The surface covered here is a patch of beta strand, loops and short stretches of helix on tRNA (cytidine(34)-2'-O)-methyltransferase from Aeromonadales. The binder is a helical miniprotein of 64 residues. All the structures and binding outcomes below come from computation, with nothing measured at the bench.

The target, possibly one domain of the full enzyme: MINIVLYRPQMPQNAGNIIRLSANCGAKLHFVGPLDFFMDDKKMLRAGLDYHEIANLTVHTSFEKFMENMNPKRLIASTIHGTATPSDFSFEDEDFLLFGRETSGLPDEVMQIIPEKFRLRIPMVEKSRCLNLSNAVAVMAYEAWRQLGFIGAKLP

The starting binder: MDEIVKILTEFSSSKKAAEFVKKNPELYEEVKEAYEKLVETGDSDEDKTNISILQLVLNVLKNQ

The predicted pose of the binder on its target:
């Protein structure tokens, strides 16, 4: 089972989209506080999220507490400074996929604990804008799930 | 600072806080009252995180 980790997400619309995405792909979801929005924000909840979708969500009060609570064996960052692509990386069960803030990415103190081999960059054409957070999560989570054989999926 | 808020946020995650309240169901009304007060008065990032934890705890308990 893959874990999706949002570091201090800023936009409730992205948070809501990713809650749905996590339910679709059977991933556990973590928000790392402090948060800039409330969980009852209408922009976050406009999709009509179900109890079982929210039940897969855990909120941690800080990054330090997230690390203490989960003690991830592998913490893999999505970053524009990554040295490998998701398709060239070998994902494993129980991996933690870490995504930074929409406007600022991951802070230096978080990045310095992530080995270079666990820093991935989603390929984009030259001079393109950065991917929206929910799109970046979808690309990386589904590549990891594909490599794990889409375990638990209803396949065509 | 409401005592129940302090207790629940010291669990550091919404999952652990929900498990605590499940074992102590008499606390449900205190959690609900604390949530309502914090929504009314809170505006810091810490308050928003605490509100999120309380909301998730209440949501889990409501669906029990």

At the start, the binder's fourth helix lies across the target's Pro34 to Asp40 loop and the strand holding Leu57 and Val59. Binder residues 12 to 16 meet that same strand and a helix bearing Asn69. Each round mutates the current lead, meaning the best design so far, and is compared with it.

## Round 1: Ser14

Does S14A sacrifice binding strength? The binder's Ser14, in helix 2, hydrogen bonds to the backbone of target Val59 through both its own backbone and its hydroxyl.

Result: Yes, predicted strength is sacrificed. No confident binding pose emerges. Alanine removes only the hydroxyl, suggesting that its bond to the strand helps position the binder.

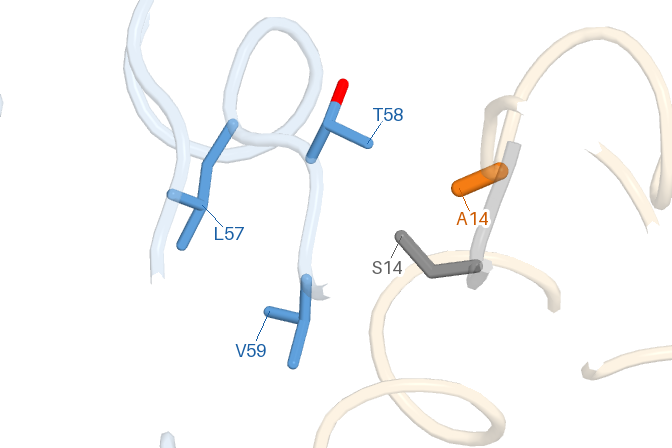
S14A beside target Leu57, Thr58 and Val59, with the old side chain gray, the new one orange and target residues blue. These views use one predicted model apiece and draw its polar contacts as dashes; only those that persist from model to model count as bonds in the text.

## Round 2: Ser12

What does S12T do to target engagement? Ser12, in a binder loop, pairs backbones with target Thr61, rests against Lys65 and hydrogen bonds twice to Asn69.

Result: Engagement is probably weaker. The model cannot place this variant reliably. Threonine keeps a hydroxyl, but its extra methyl may crowd a closely fitted loop.

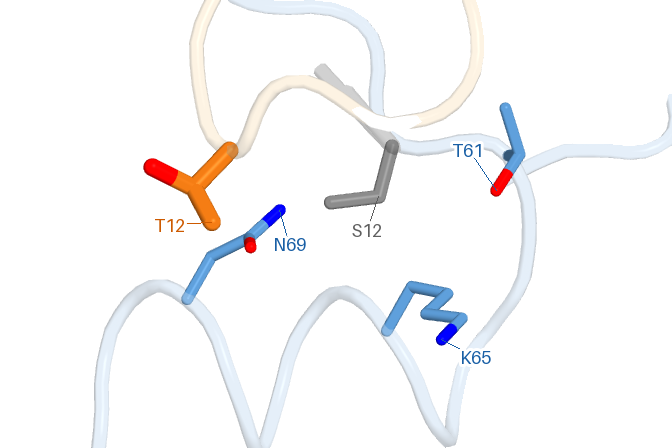
S12T laid onto the earlier pose, near target Thr61, Lys65 and Asn69.

## Round 3: Asp45

Would D45W be worth keeping? Asp45, in binder helix 4, forms a salt bridge with target Arg8 and touches Pro34, though it also sits near the like-charged Asp36.

Result: No, predicted binding declines. The complex becomes uncertain. Tryptophan removes the clash of charges, but losing the salt bridge and adding a bulky ring likely cost more.

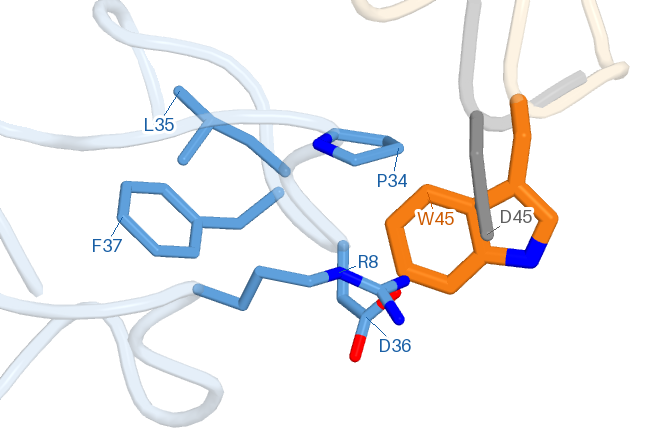
D45W laid onto the earlier pose, near target Arg8 and Pro34 through Phe37.

## Round 4: Ser14

Does S14Y cost binding strength? The lead is still the starting design, with Ser14 bonded to the backbone of target Val59.

Result: Yes, strength is expected to fall. No dependable pose appears. Tyrosine has a hydroxyl too, but carries it at the end of a large ring, probably too far out to replace serine's.

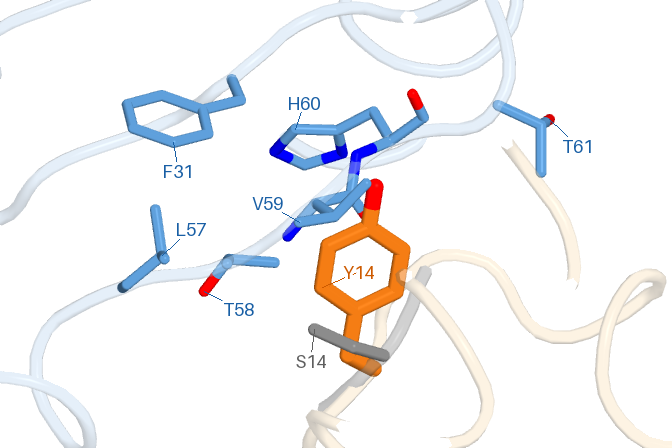
S14Y laid onto the earlier pose, near target Phe31 and Leu57 through Thr61.

## Round 5: Ile53

How will I53L affect engagement? Ile53, in binder helix 4, packs against target Val59.

Result: Engagement is probably much stronger, and I53L joins the current lead. Leu53 itself only grazes target Thr61. Elsewhere, binder Ser12 settles against Thr61 and binder Asn59 against target Ile54, while Asp45 leaves Pro34. Leucine suits helices better than isoleucine and may seat this one differently, though the contacts alone do not explain so large a gain.

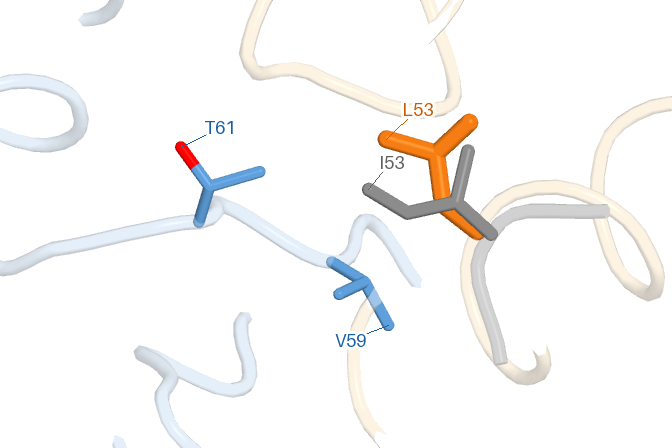
I53L beside target Val59 and Thr61.

## Round 6: Ser14

Is S14M a mutation to adopt? In the new lead, Ser14 packs against target Val59 as well as hydrogen bonding to it.

Result: No, modelled binding drops sharply. The binder has no convincing placement. Methionine is flexible and could pack on a valine, but it cannot donate a hydrogen bond to the strand, which seems to be what this position needs.

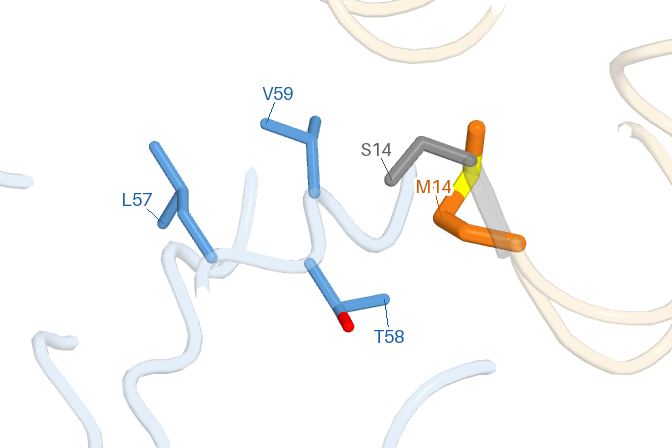
S14M laid onto the earlier pose, near target Leu57, Thr58 and Val59.

## Round 7: Asp45 and Thr49

Does D45M/T49Y give up binding strength? Binder Asp45 holds the salt bridge to target Arg8. One turn along, Thr49 hydrogen bonds to the backbone of target Leu35 and leans on Thr61.

Result: Yes, a great deal of predicted strength is lost. No reliable pose is found. Two short polar anchors give way to larger side chains at once, so the blame cannot be divided.

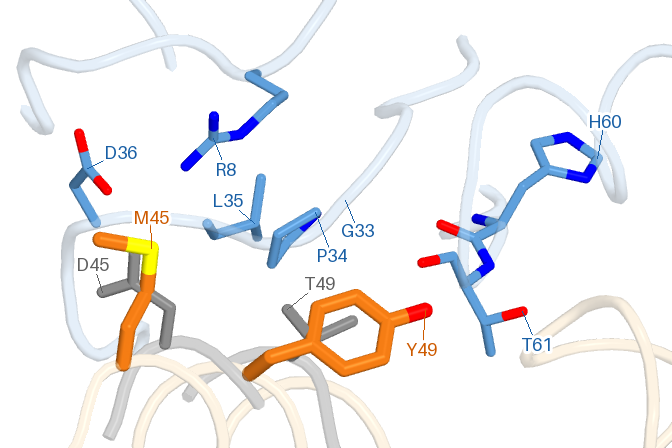
D45M/T49Y near target Arg8, Gly33 through Asp36, His60 and Thr61.

## Round 8: Asn59 and Asn63

What follows for engagement from N59S/N63H? Near the end of binder helix 4, Asn59 packs on target Ile54 and Asn63 on target Tyr51.

Result: Engagement is probably far weaker. The model loses confidence in the pose. Serine may be too short to reach Ile54, or histidine may fit poorly beside Tyr51, but neither is tested alone.

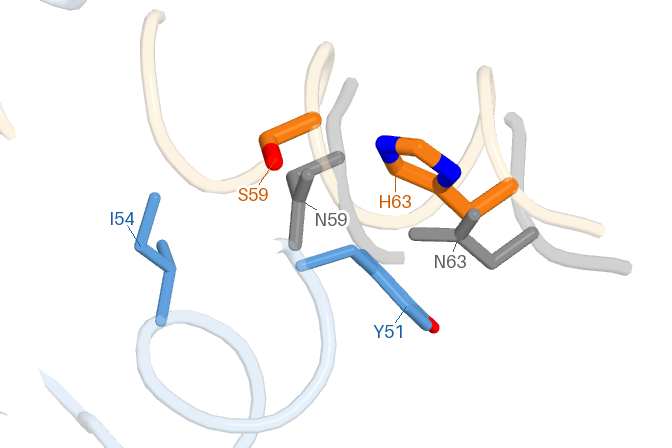
N59S/N63H beside target Tyr51 and Ile54.

## Round 9: Thr9 and Phe11

Would T9F/F11I earn a place? Both residues are in binder helix 1, where Thr9 only brushes target Thr61 and Phe11 brushes Asn69.

Result: No, binding is predicted to decline. Phe9 finds no stable partner, Ile11 remains marginal, and Ser12 loses its backbone hydrogen bond to Asn69. The pair may disturb the neighbouring loop while adding nothing of its own.

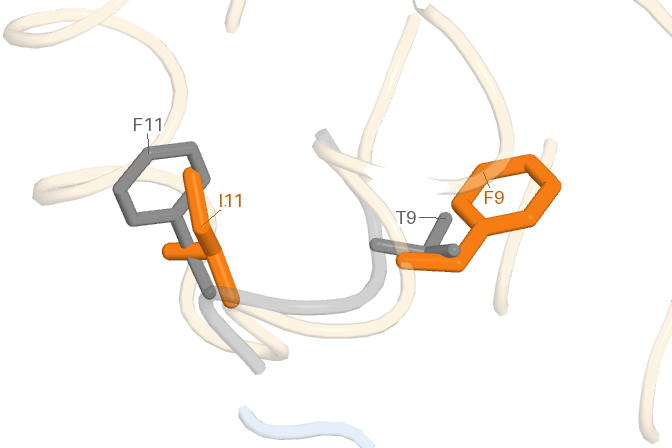
T9F/F11I, with no target residue close enough to be drawn.

## Round 10: Leu56

Does L56V sacrifice binding strength? The binder's Leu56, in helix 4, packs against target Ile54, Leu57 and Val59.

Result: No, predicted strength improves, and L56V is carried forward. Val56 touches only Leu57, but other binder residues close in: Val39 on target Phe38, Leu53 on target Val59 and Gln55 on target Met44. Binder Lys48 slips off Phe38. A smaller hydrophobic side chain may let the surrounding surfaces fit together better.

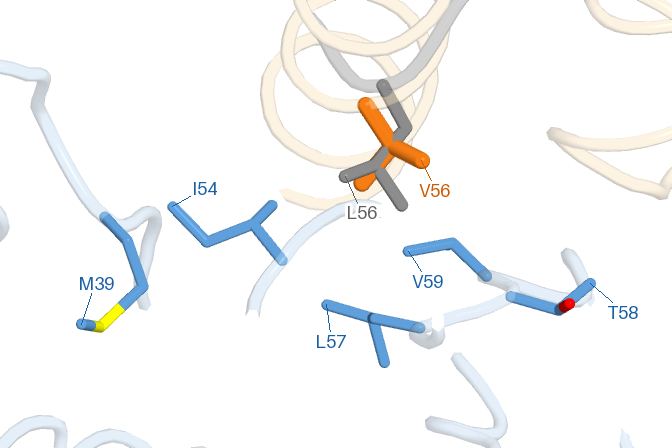
L56V among target Met39, Ile54, Leu57, Thr58 and Val59.

## Round 11: Lys15

What should K15R mean for engagement? Lys15, in binder helix 2, makes only glancing contact with target Thr58.

Result: Engagement is probably stronger, so K15R enters the lead. Arg15 just reaches Thr58 and Met70. Meanwhile binder Lys48 regains target Phe38, and binder Asn63 hydrogen bonds to target His52. Arginine keeps the charge and offers more hydrogen bond donors, but its light contacts here leave the reason unclear.

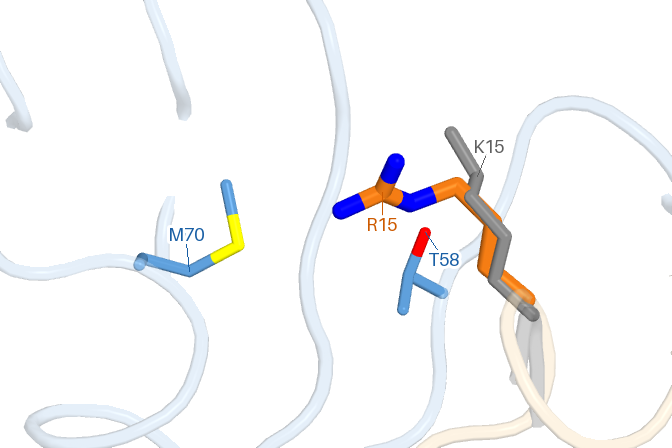
K15R near target Thr58 and Met70.

## Round 12: Ser14 and Lys16

Is S14V/K16R worth adopting? Binder Ser14 grips target Val59, while Lys16, also in helix 2, hydrogen bonds to target Asn69.

Result: No, computed binding declines steeply. There is no trustworthy pose. Valine lacks serine's hydroxyl, and the earlier Ser14 mutations make it the likelier cause, but the effect of Arg16 cannot be separated.

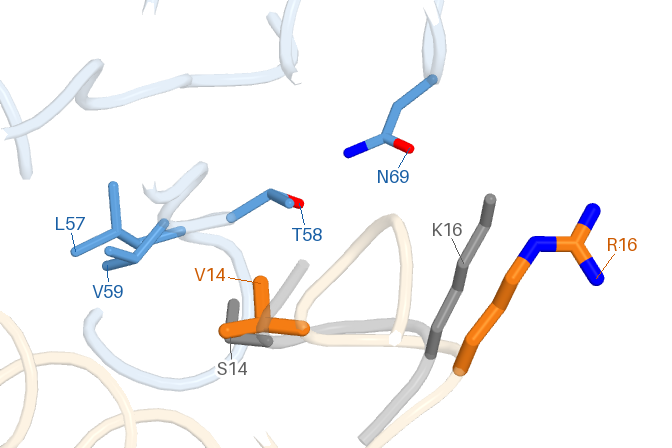
S14V/K16R laid onto the earlier pose, near target Leu57 through Val59 and Asn69.

## Round 13: Lys16

Does K16L weaken binding? This time the binder's Lys16, with its hydrogen bond to target Asn69, changes alone.

Result: Yes, the predicted loss is large. Leu16 hardly meets Asn69, and Ser12 loses its backbone bond to the same residue. Binder Asp45 and Val60 also leave target Leu35 and Ala55, respectively, although binder Asn59 gains a bond to the backbone of target Tyr51. Asn69 appears to need polar partners, and leucine cannot serve as one.

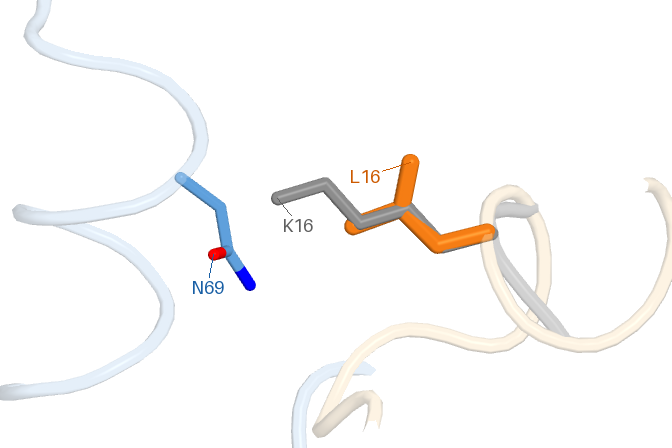
K16L beside target Asn69.

## Round 14: Val60

How does engagement respond to V60Q? The binder's Val60, in helix 4, packs against target Ala55.

Result: Engagement is probably much weaker. Gln60 scarcely touches Ala55. Binder Val39 loses target Phe38, and Asp45 loses its packing on Leu35 and Asp36, while binder Asn59 again bonds to the Tyr51 backbone. Alanine's methyl likely suits a compact nonpolar partner better than a long polar one.

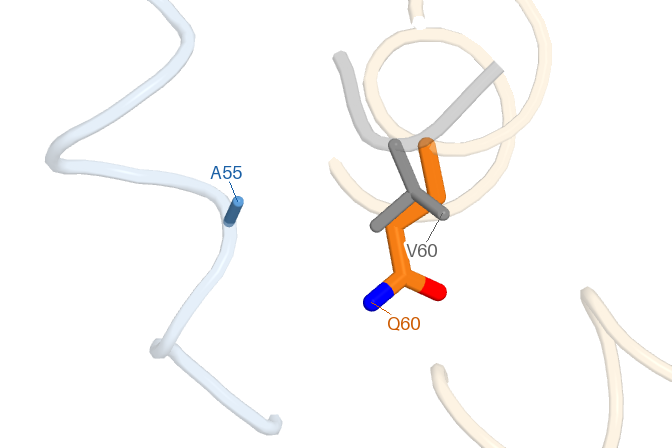
V60Q beside target Ala55.

## Round 15: Arg15

Would R15M be worth keeping? The binder's Arg15 lightly touches target Thr58 and Met70.

Result: No, binding is expected to decline. Met15 only skims Thr58. Binder Lys48 comes off target Phe38 and binder Val60 off Ala55, though the bond from binder Asn59 to the Tyr51 backbone appears here too. With arginine ahead of both lysine and methionine, its guanidinium group seems to matter more than length or charge alone.

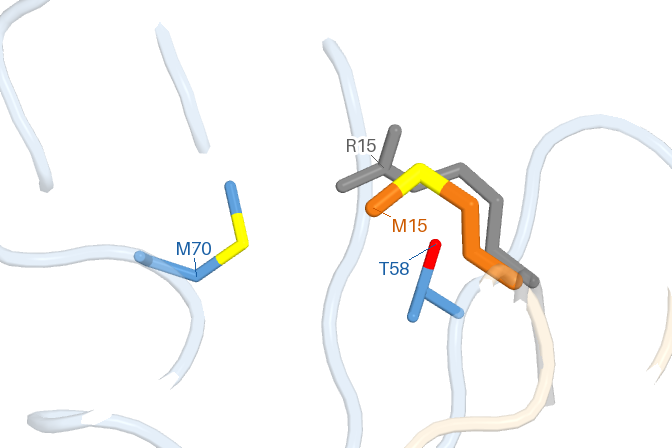
R15M near target Thr58 and Met70.

## Round 16: Leu53

Does L53D trade away binding strength? The binder's Leu53 now packs against target Val59.

Result: Yes, modelled strength falls heavily. The variant cannot be placed with confidence. Aspartate would press a charge against a hydrophobic side chain and is a poor helix former, and either could account for the loss.

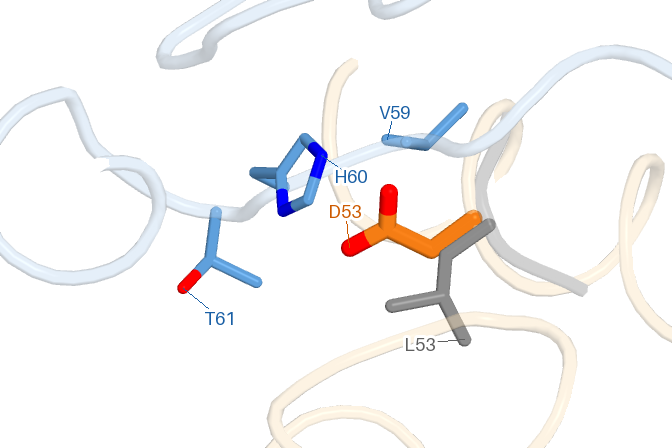
L53D laid onto the earlier pose, near target Val59, His60 and Thr61.

## Round 17: Asp45 and Asn63

What is the consequence of D45E/N63V for engagement? Binder Asp45 pairs with target Arg8 and packs on Leu35 and Asp36. Binder Asn63 rests on target Tyr51 and His52, hydrogen bonding to the latter.

Result: Engagement is probably stronger, and both mutations are kept. Glu45 preserves the salt bridge and packing and adds Pro34, despite lying near Asp36's like charge. Val63 gives up the hydrogen bond but still packs on both rings. Longer reach at 45 or a nonpolar surface at 63 could be responsible, and neither can be credited alone.

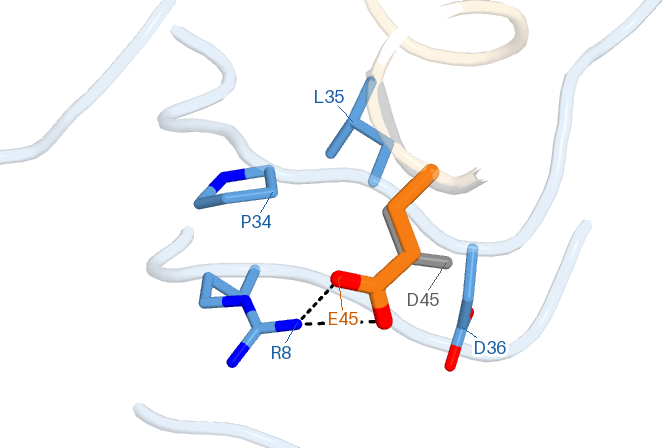
D45E near target Arg8, Pro34, Leu35 and Asp36.

## What this target wants

The best design carries K15R/D45E/I53L/L56V/N63V. Its modelled interface is confident, and it is predicted to bind far better than the starting binder.

The final sequence: MDEIVKILTEFSSSRKAAEFVKKNPELYEEVKEAYEKLVETGDSEEDKTNISLLQVVLNVLKVQ

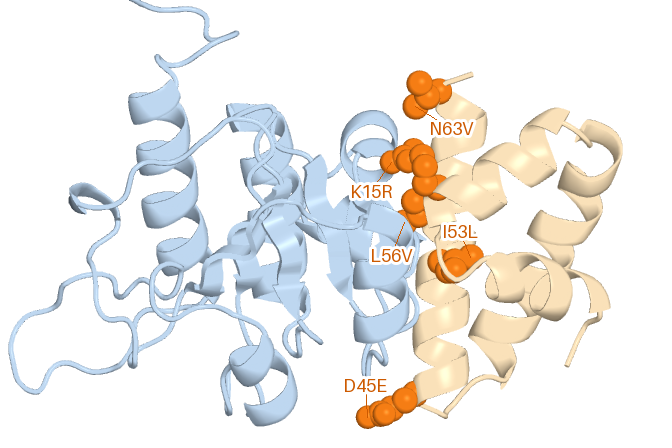
The final complex, with the target pale blue, the binder pale orange and side chains that differ from the start as orange spheres.

The predictions favor a precise polar grip from binder residues 12 to 16. That means serine at 12 for target Thr61 and Asn69, serine at 14 for the backbone of target Val59, and lysine at 16 for Asn69. Arginine is preferred at 15, and in the final model it hydrogen bonds to target Thr58 and the backbones of Ala55 and Leu57.

On binder helix 4, they favor an acidic residue at 45 facing target Arg8, followed further along by modest hydrophobic side chains: leucine at 53 against target Val59, and valines at 56 against Leu57 and at 60 against Ala55. Valine at 63 fits against target Tyr51 and His52, although it is tested only alongside Glu45. Binder Lys48, Thr49, Ile51 and Gln55 line the target's loop region, but none is varied alone, so their preferences remain open.

The predictions argue against replacing either serine, even conservatively, against hydrophobic swaps at 15, 16 or 45, and against a charge at 53 or a long polar side chain at 60. What they reward here are small adjustments of shape and reach that keep the main polar anchors in place.